# Changing a nanobody against a Vulgatibacter DUF2203 protein

The surface this nanobody covers on its target, a DUF2203 domain-containing protein from Vulgatibacter, is mostly helical and mixes hydrophobic, polar and charged side chains. Every structure and binding outcome described here is computed rather than measured.

Target sequence: MRYFSIEEANRMVPFLQQTFERIRFRSMELARAGMLLSQQGDRSLPGTPIPEDLADGHRRLRLRRDHLLSKIQEAIDNLTEVGVVVKRGDGLVDFPSRRGDRQVMLCWSFGEPAVDHWHELDDDFEGRQAILRPASFQRAYVN

Starting nanobody: DVQLQASGGGSVQAGGSLRLSCVASQNISNLFYMGWYRQVPGSQRERVALIWGGRTDYAGSVEGRFTISRDNAKNSIYLQMNNLKPEDSAVYYCRASGSSSYWGQGTQVTVSS

Structure prediction before any mutation:
């Protein structure tokens, strides 16, 4: 498991903020596209082959929906590639970390200016605690 | 959009070395991470190396033999591959991630026994 220091997690906050701003926007657009597809009687799943004879407007809605979902999933995948745990698509994330010899999670929610909370592995967002003694957590590696 | 061009592949005997280069069409200093992936026909593309935020990560099969590096002034990343093995033969792709993911077209690496 890859572990983050508080400093390493905080360096990601600007990127996380930008990422979840874009996910939020795309999720609103996705909901709109889904509503319009429903009005066409279209209950297809994303990625279903698009019939050649679909009307141009209907086809564009299918392509837009599929594109939006792909971009949202891509953004989440990019975070998981580097070891961030995305708990909710609206911006609840954990960073695996250590406090002393114990594994813990550093916690951040979309809109928070910094990573300043943590929780035990089996706790959730409501059980998170403020970081009062930063020195007890995993230290960033420096050359 | 960022366009990526990978190069530096070729044929080499086992134990040899190659250095792959990946040049981006735009400034890479704003990208979140970059990396190298490889694929053998009929298999899934696998992660080889990542570089982000002053950190690097390697697949266990290449750790100690491969080194990823980044040169923001040249908009490039590199993969130094040492002590190459036949199992390293694949098409190597560079990837960059920012608000979207971008992939290069790939460069073939062939390691003969």

Residues are numbered sequentially along each chain, not by an antibody scheme. Each variant is made from the parent, the best design so far, and compared with it. The starting nanobody has no reliably predicted position on the target.

Variant 1. The binder with serine in place of Leu50 in CDR2 and glycine in place of Ser100 in CDR3 is predicted to underperform the parent. Neither design settles into a dependable pose, so contacts cannot explain the difference, and the changes are dropped.

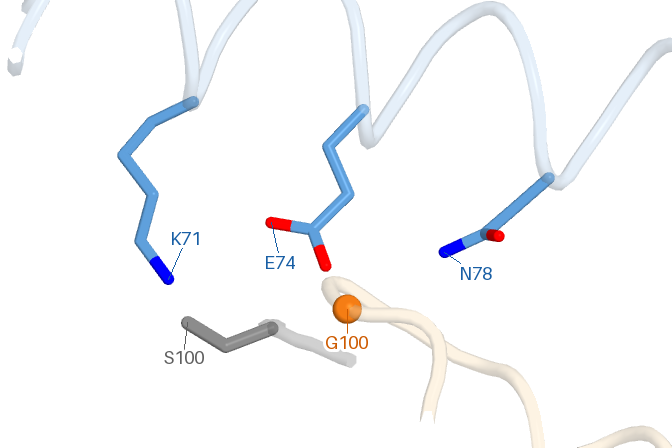
Glycine (orange) in place of binder Ser100 (gray), with target Lys71, Glu74 and Asn78 in blue. Only one of the repeated predictions is pictured each time, with dashes for its possible hydrogen bonds; the text follows the consensus of the predictions, so the two can differ.

Variant 2. Alanine in place of Gly53 in CDR2 compromises predicted affinity. Alanine adds a methyl group and restricts the backbone, but with the pose still uncertain, the cause is unknown. The parent stays.

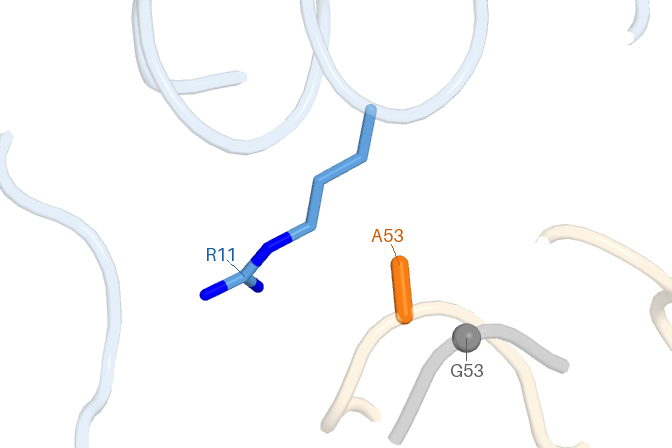
Alanine in place of binder Gly53, with target Arg11.

Variant 3. Here glutamate in place of Gly53 and methionine in place of Ser97 in CDR3 are examined. Modelled binding is diminished, again without a trustworthy interface to interpret, and neither change is kept.

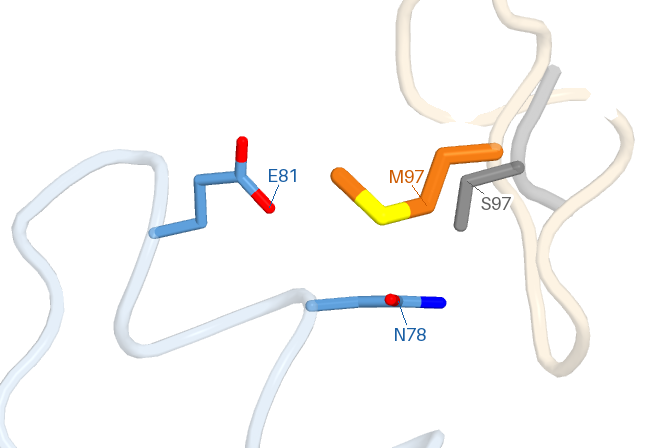
Methionine in place of binder Ser97, with target Asn78 and Glu81.

Variant 4. The binder with alanine in place of Ser97 and threonine in place of Ser101, both in CDR3, is predicted to outbind the parent by a wide margin. A well-defined pose appears. Binder Ala97 rests against target Asn78, while binder Thr101 hydrogen-bonds to target Glu74 and Asn78, also holding the glutamate through its backbone and by packing. A small nonpolar group and a hydroxyl with a methyl beside it plausibly suit this stretch of helix, though their contributions cannot be separated. Both are carried forward.

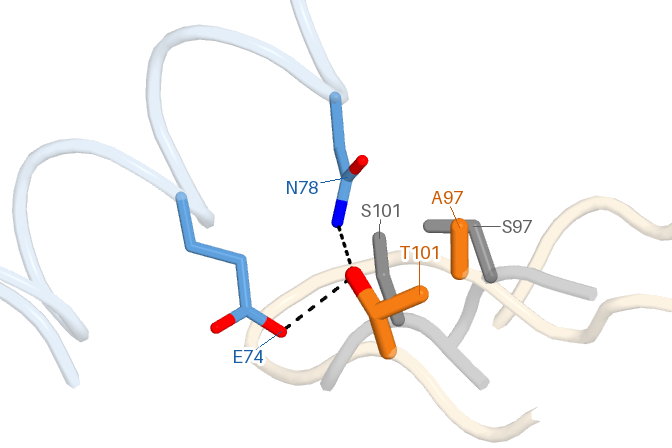
Alanine in place of binder Ser97 and threonine in place of Ser101, with target Glu74 and Asn78.

Variant 5. Leucine in place of Phe32 in CDR1, together with aspartate in place of Ser99 in CDR3, boosts predicted affinity. The phenylalanine only grazes target Phe15, whereas the leucine nestles among target Phe15, Asn78, Leu79 and Val82. The serine lies against target Thr19 and Arg22, with a backbone hydrogen bond to Arg26; the aspartate forms salt bridges with target Arg22, Arg26 and Lys71. Better packing, complementary charge or both may outweigh losses elsewhere, including the hydrogen bond from binder Tyr33 to target Glu81. This variant becomes the parent.

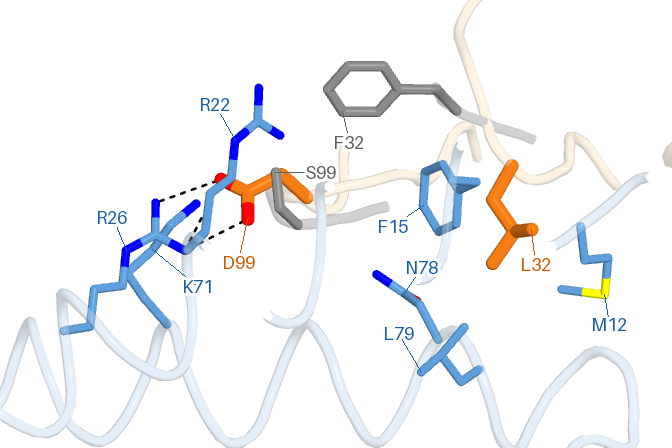
Leucine in place of binder Phe32 and aspartate in place of Ser99, with target residues including Phe15, Arg22, Arg26 and Lys71.

Variant 6. Here threonine in place of Gly98 in CDR3 is examined. Computed binding is enhanced. Either residue hydrogen-bonds to target Asn78 through its backbone, so the differences lie elsewhere. Binder Asp99 gains packing and a backbone-to-backbone hydrogen bond with target Ala75, and the backbone of binder Ser100 reaches target Asn78. Salt bridges from binder Arg95 to target Glu81 and from binder Asp99 to target Lys71 disappear, as does binder Leu32's contact with target Leu79. Threonine, being less flexible than glycine, may steady the loop against the helix. It is kept.

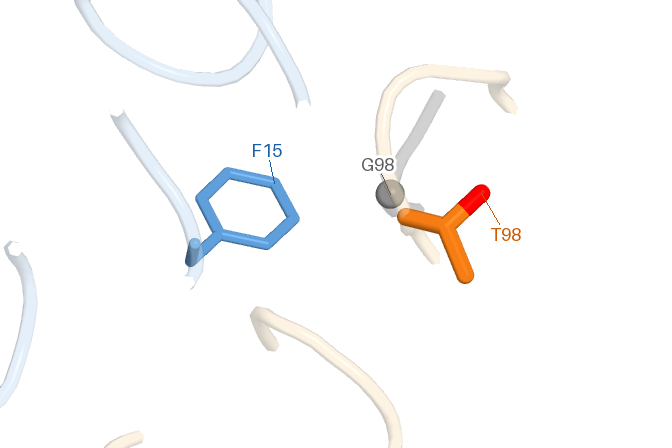
Threonine in place of binder Gly98, with target Phe15.

Variant 7. The binder with alanine in place of Arg55 in CDR2 and serine in place of Asp99 is expected to underperform the parent. The arginine sits near the like charge of target Arg2, but also salt-bridges to target Glu8, hydrogen-bonds to the Tyr3 backbone and leans on Tyr141. Alanine merely brushes Arg2. At position 99, serine offers hydrogen bonds but gives up the salt bridges to target Arg22 and Arg26. Lost charge pairing at either site could be responsible, and the parent stays.

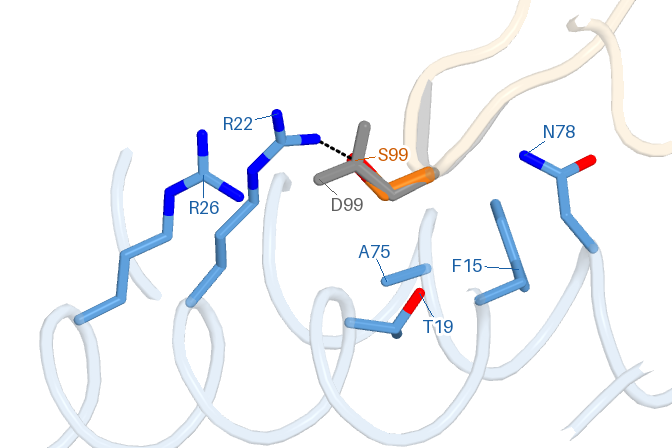
Serine in place of binder Asp99, with target residues including Arg22, Arg26, Ala75 and Asn78.

Variant 8. Methionine in place of Tyr33 in CDR1, combined with lysine in place of Thr101, severely compromises predicted affinity. In the parent, the tyrosine hydrogen-bonds to target Asn78 and lies across Asn78, Glu81 and Val82, while the threonine engages target Glu74 and Asn78. The variant can no longer be placed reliably, perhaps because both hydroxyl groups are gone. It is discarded.

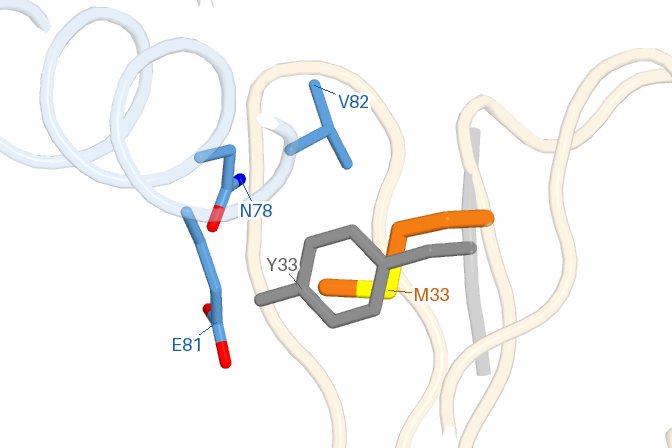
Methionine in place of binder Tyr33, with target Asn78, Glu81 and Val82.

Variant 9. Here serine in place of Leu32 and tyrosine in place of Thr98 are examined. Modelled binding is greatly diminished, and the pose becomes uncertain. Serine is probably too small and polar to replace leucine against target Phe15 and Val82, and tyrosine may crowd the loop whose backbone meets target Asn78. Neither is kept.

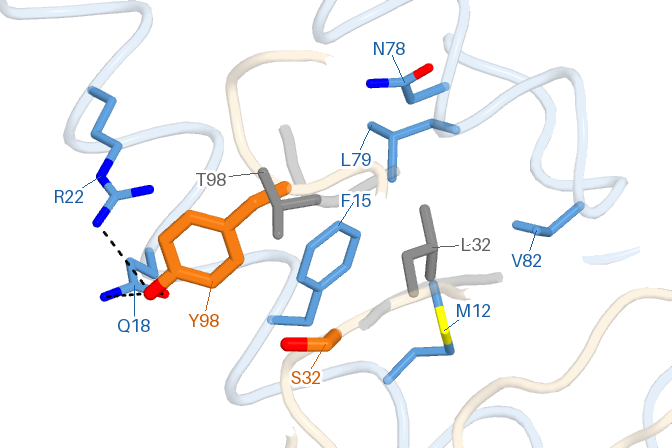
Serine in place of binder Leu32 and tyrosine in place of Thr98, with target residues including Phe15, Arg22, Asn78 and Val82.

Variant 10. The binder with valine in place of Leu32 and lysine in place of Ser100 is predicted to fall far short of the parent. No dependable pose remains. Valine is hydrophobic but may lack leucine's reach. The serine hydrogen-bonds to target Lys71, so a lysine there could bring like charges together. The parent stays.

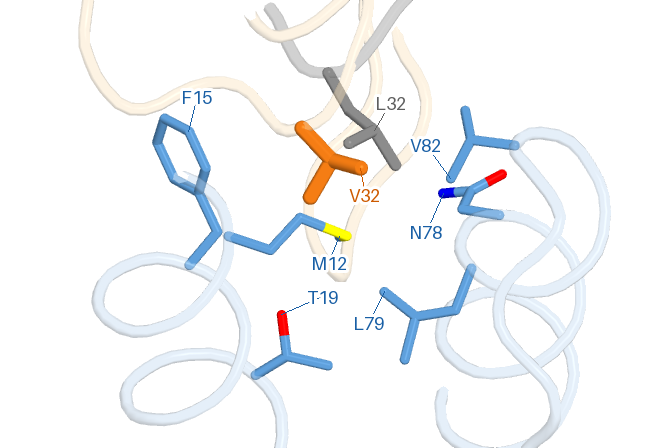
Valine in place of binder Leu32, with target residues including Phe15, Asn78, Leu79 and Val82.

Variant 11. Lysine in place of Arg95 in CDR3, with alanine in place of Asp99, compromises computed affinity. The lysine preserves the hydrogen bond to target Asn78. The alanine touches target Thr19 and Arg22 but loses the salt bridges to Arg22 and Arg26 and the backbone bond to Ala75. As in variant 7, this suggests that the negative charge matters, though neither variant isolates it. Both changes are dropped.

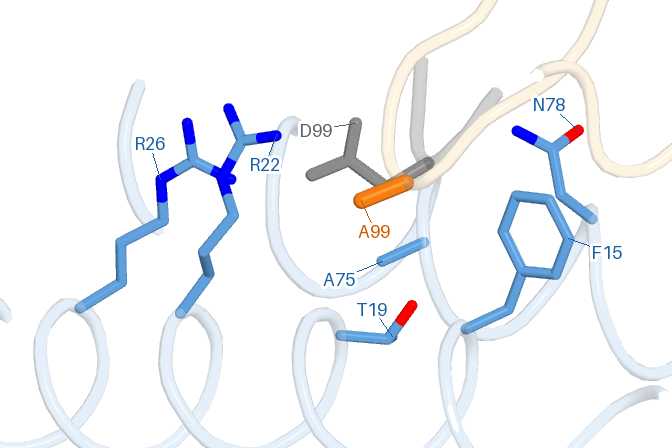
Alanine in place of binder Asp99, with target residues including Thr19, Arg22, Arg26 and Ala75.

Variant 12. Here glutamate in place of Trp52 in CDR2 and glycine in place of Thr101 are examined. Predicted binding is essentially unaffected. The glutamate trades tryptophan's packing against target Arg2 for a salt bridge and still touches target Val82. Glycine retains only the backbone bond to target Glu74, and binder Arg55 loses its salt bridge to target Glu8. Gains and losses may cancel, and the parent is retained.

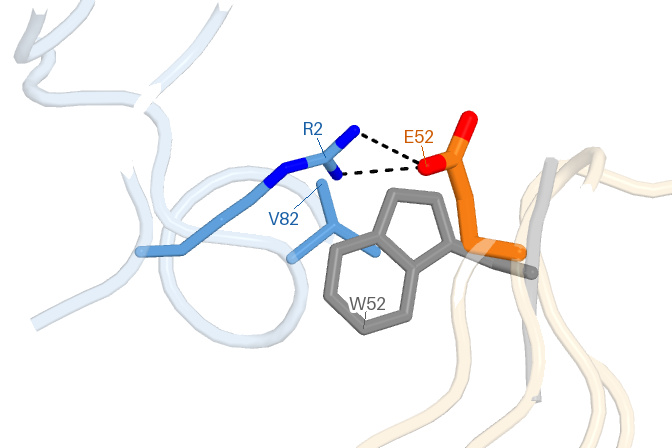
Glutamate in place of binder Trp52, with target Arg2 and Val82.

Variant 13. The binder with phenylalanine in place of Leu32 and isoleucine in place of Asp57 in CDR2 is predicted to underperform the parent badly. The ring contacts target Met12, Phe15, Leu79 and Val82 but not Asn78, which leucine reaches. Isoleucine loses aspartate's faint contact with target Arg2, and binder Trp52 also comes away from that arginine. These contacts do not readily explain so large a drop. The variant is set aside.

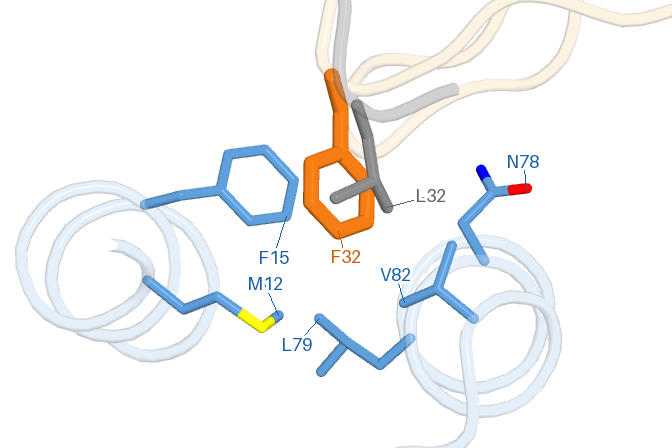
Phenylalanine in place of binder Leu32, with target Met12, Phe15, Asn78, Leu79 and Val82.

Variant 14. Glutamine in place of Trp52, together with histidine in place of Arg55, boosts predicted affinity. Glutamine hydrogen-bonds to target Arg2, where tryptophan only packs, and keeps the contact with target Val82. Histidine gives up the arginine's links to target Tyr3, Glu8 and Tyr141 but, being mostly neutral, rests against Arg2. Relief of charge repulsion, the new hydrogen bond or both may account for the gain. Both changes are carried forward.

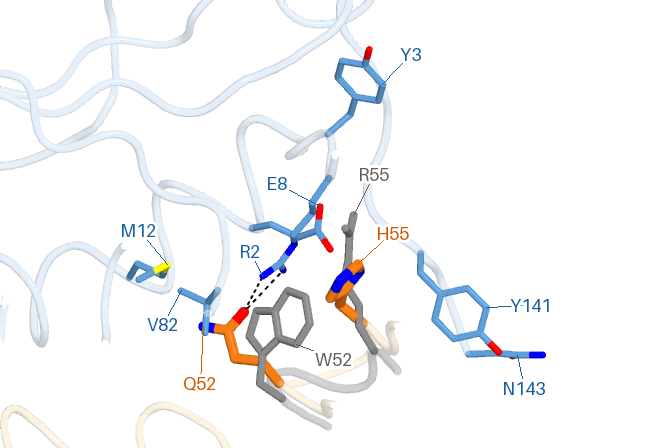
Glutamine in place of binder Trp52 and histidine in place of Arg55, with target residues including Arg2, Tyr3, Glu8, Val82 and Tyr141.

Variant 15. Here valine in place of Leu31 in CDR1 and glycine in place of Ser100 are examined. Modelled binding is diminished. Neither residue at position 31 touches the target consistently. Glycine exchanges serine's hydrogen bond to target Lys71 for a backbone bond to target Asn78, and binder Thr101 stops packing against target Glu74. Those losses, or a looser loop, may outweigh gains such as binder Leu32 reaching target Leu79. The parent stays.

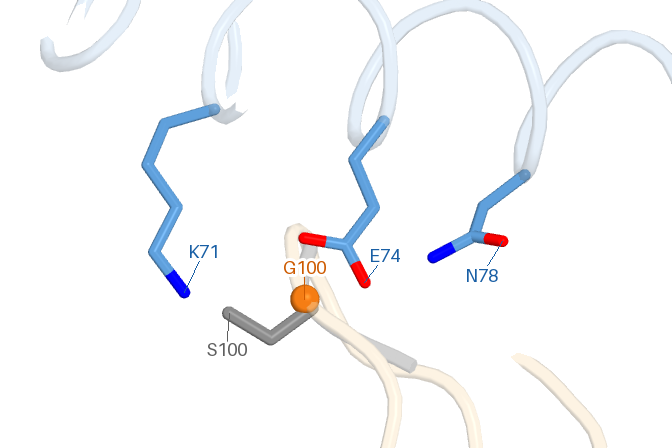
Glycine in place of binder Ser100, with target Lys71, Glu74 and Asn78.

The best design overall is variant 14, predicted to bind far better than the start and with a confidently modelled interface. Its new residues are Leu32, Gln52, His55, Ala97, Thr98, Asp99 and Thr101.

Final nanobody: DVQLQASGGGSVQAGGSLRLSCVASQNISNLLYMGWYRQVPGSQRERVALIQGGHTDYAGSVEGRFTISRDNAKNSIYLQMNNLKPEDSAVYYCRAATDSTYWGQGTQVTVSS

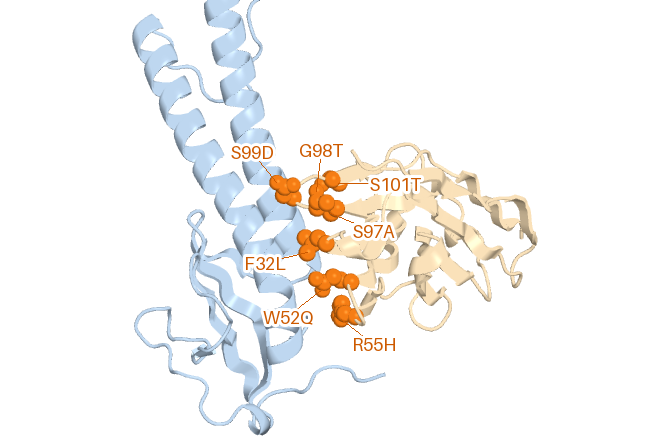
The final complex, with the target pale blue, the binder pale orange and side chains that differ from the start as orange spheres.

The predictions favor a binder built around target Asn78 and its helix. Binder Tyr33, Arg95 and Thr101 hydrogen-bond to that asparagine, a small Ala97 packs against it, and Thr101 also holds target Glu74. Binder position 32 is best served by leucine against target Phe15 and Val82, while binder Tyr37, Arg47 and Leu50 engage target Glu81. The target's basic residues appear to want acidic or neutral polar partners: aspartate at 99 for Arg22 and Arg26, serine at 100 for Lys71, and glutamine at 52 with histidine at 55 for Arg2. Threonine is preferred over glycine at binder position 98, the only gain traced to a single change.

The features to avoid are inferred from paired changes and so are less certain: a smaller or aromatic side chain at binder position 32, loss of Tyr33, a neutral residue at 99, glycine at 100, and lysine at 100 or 101.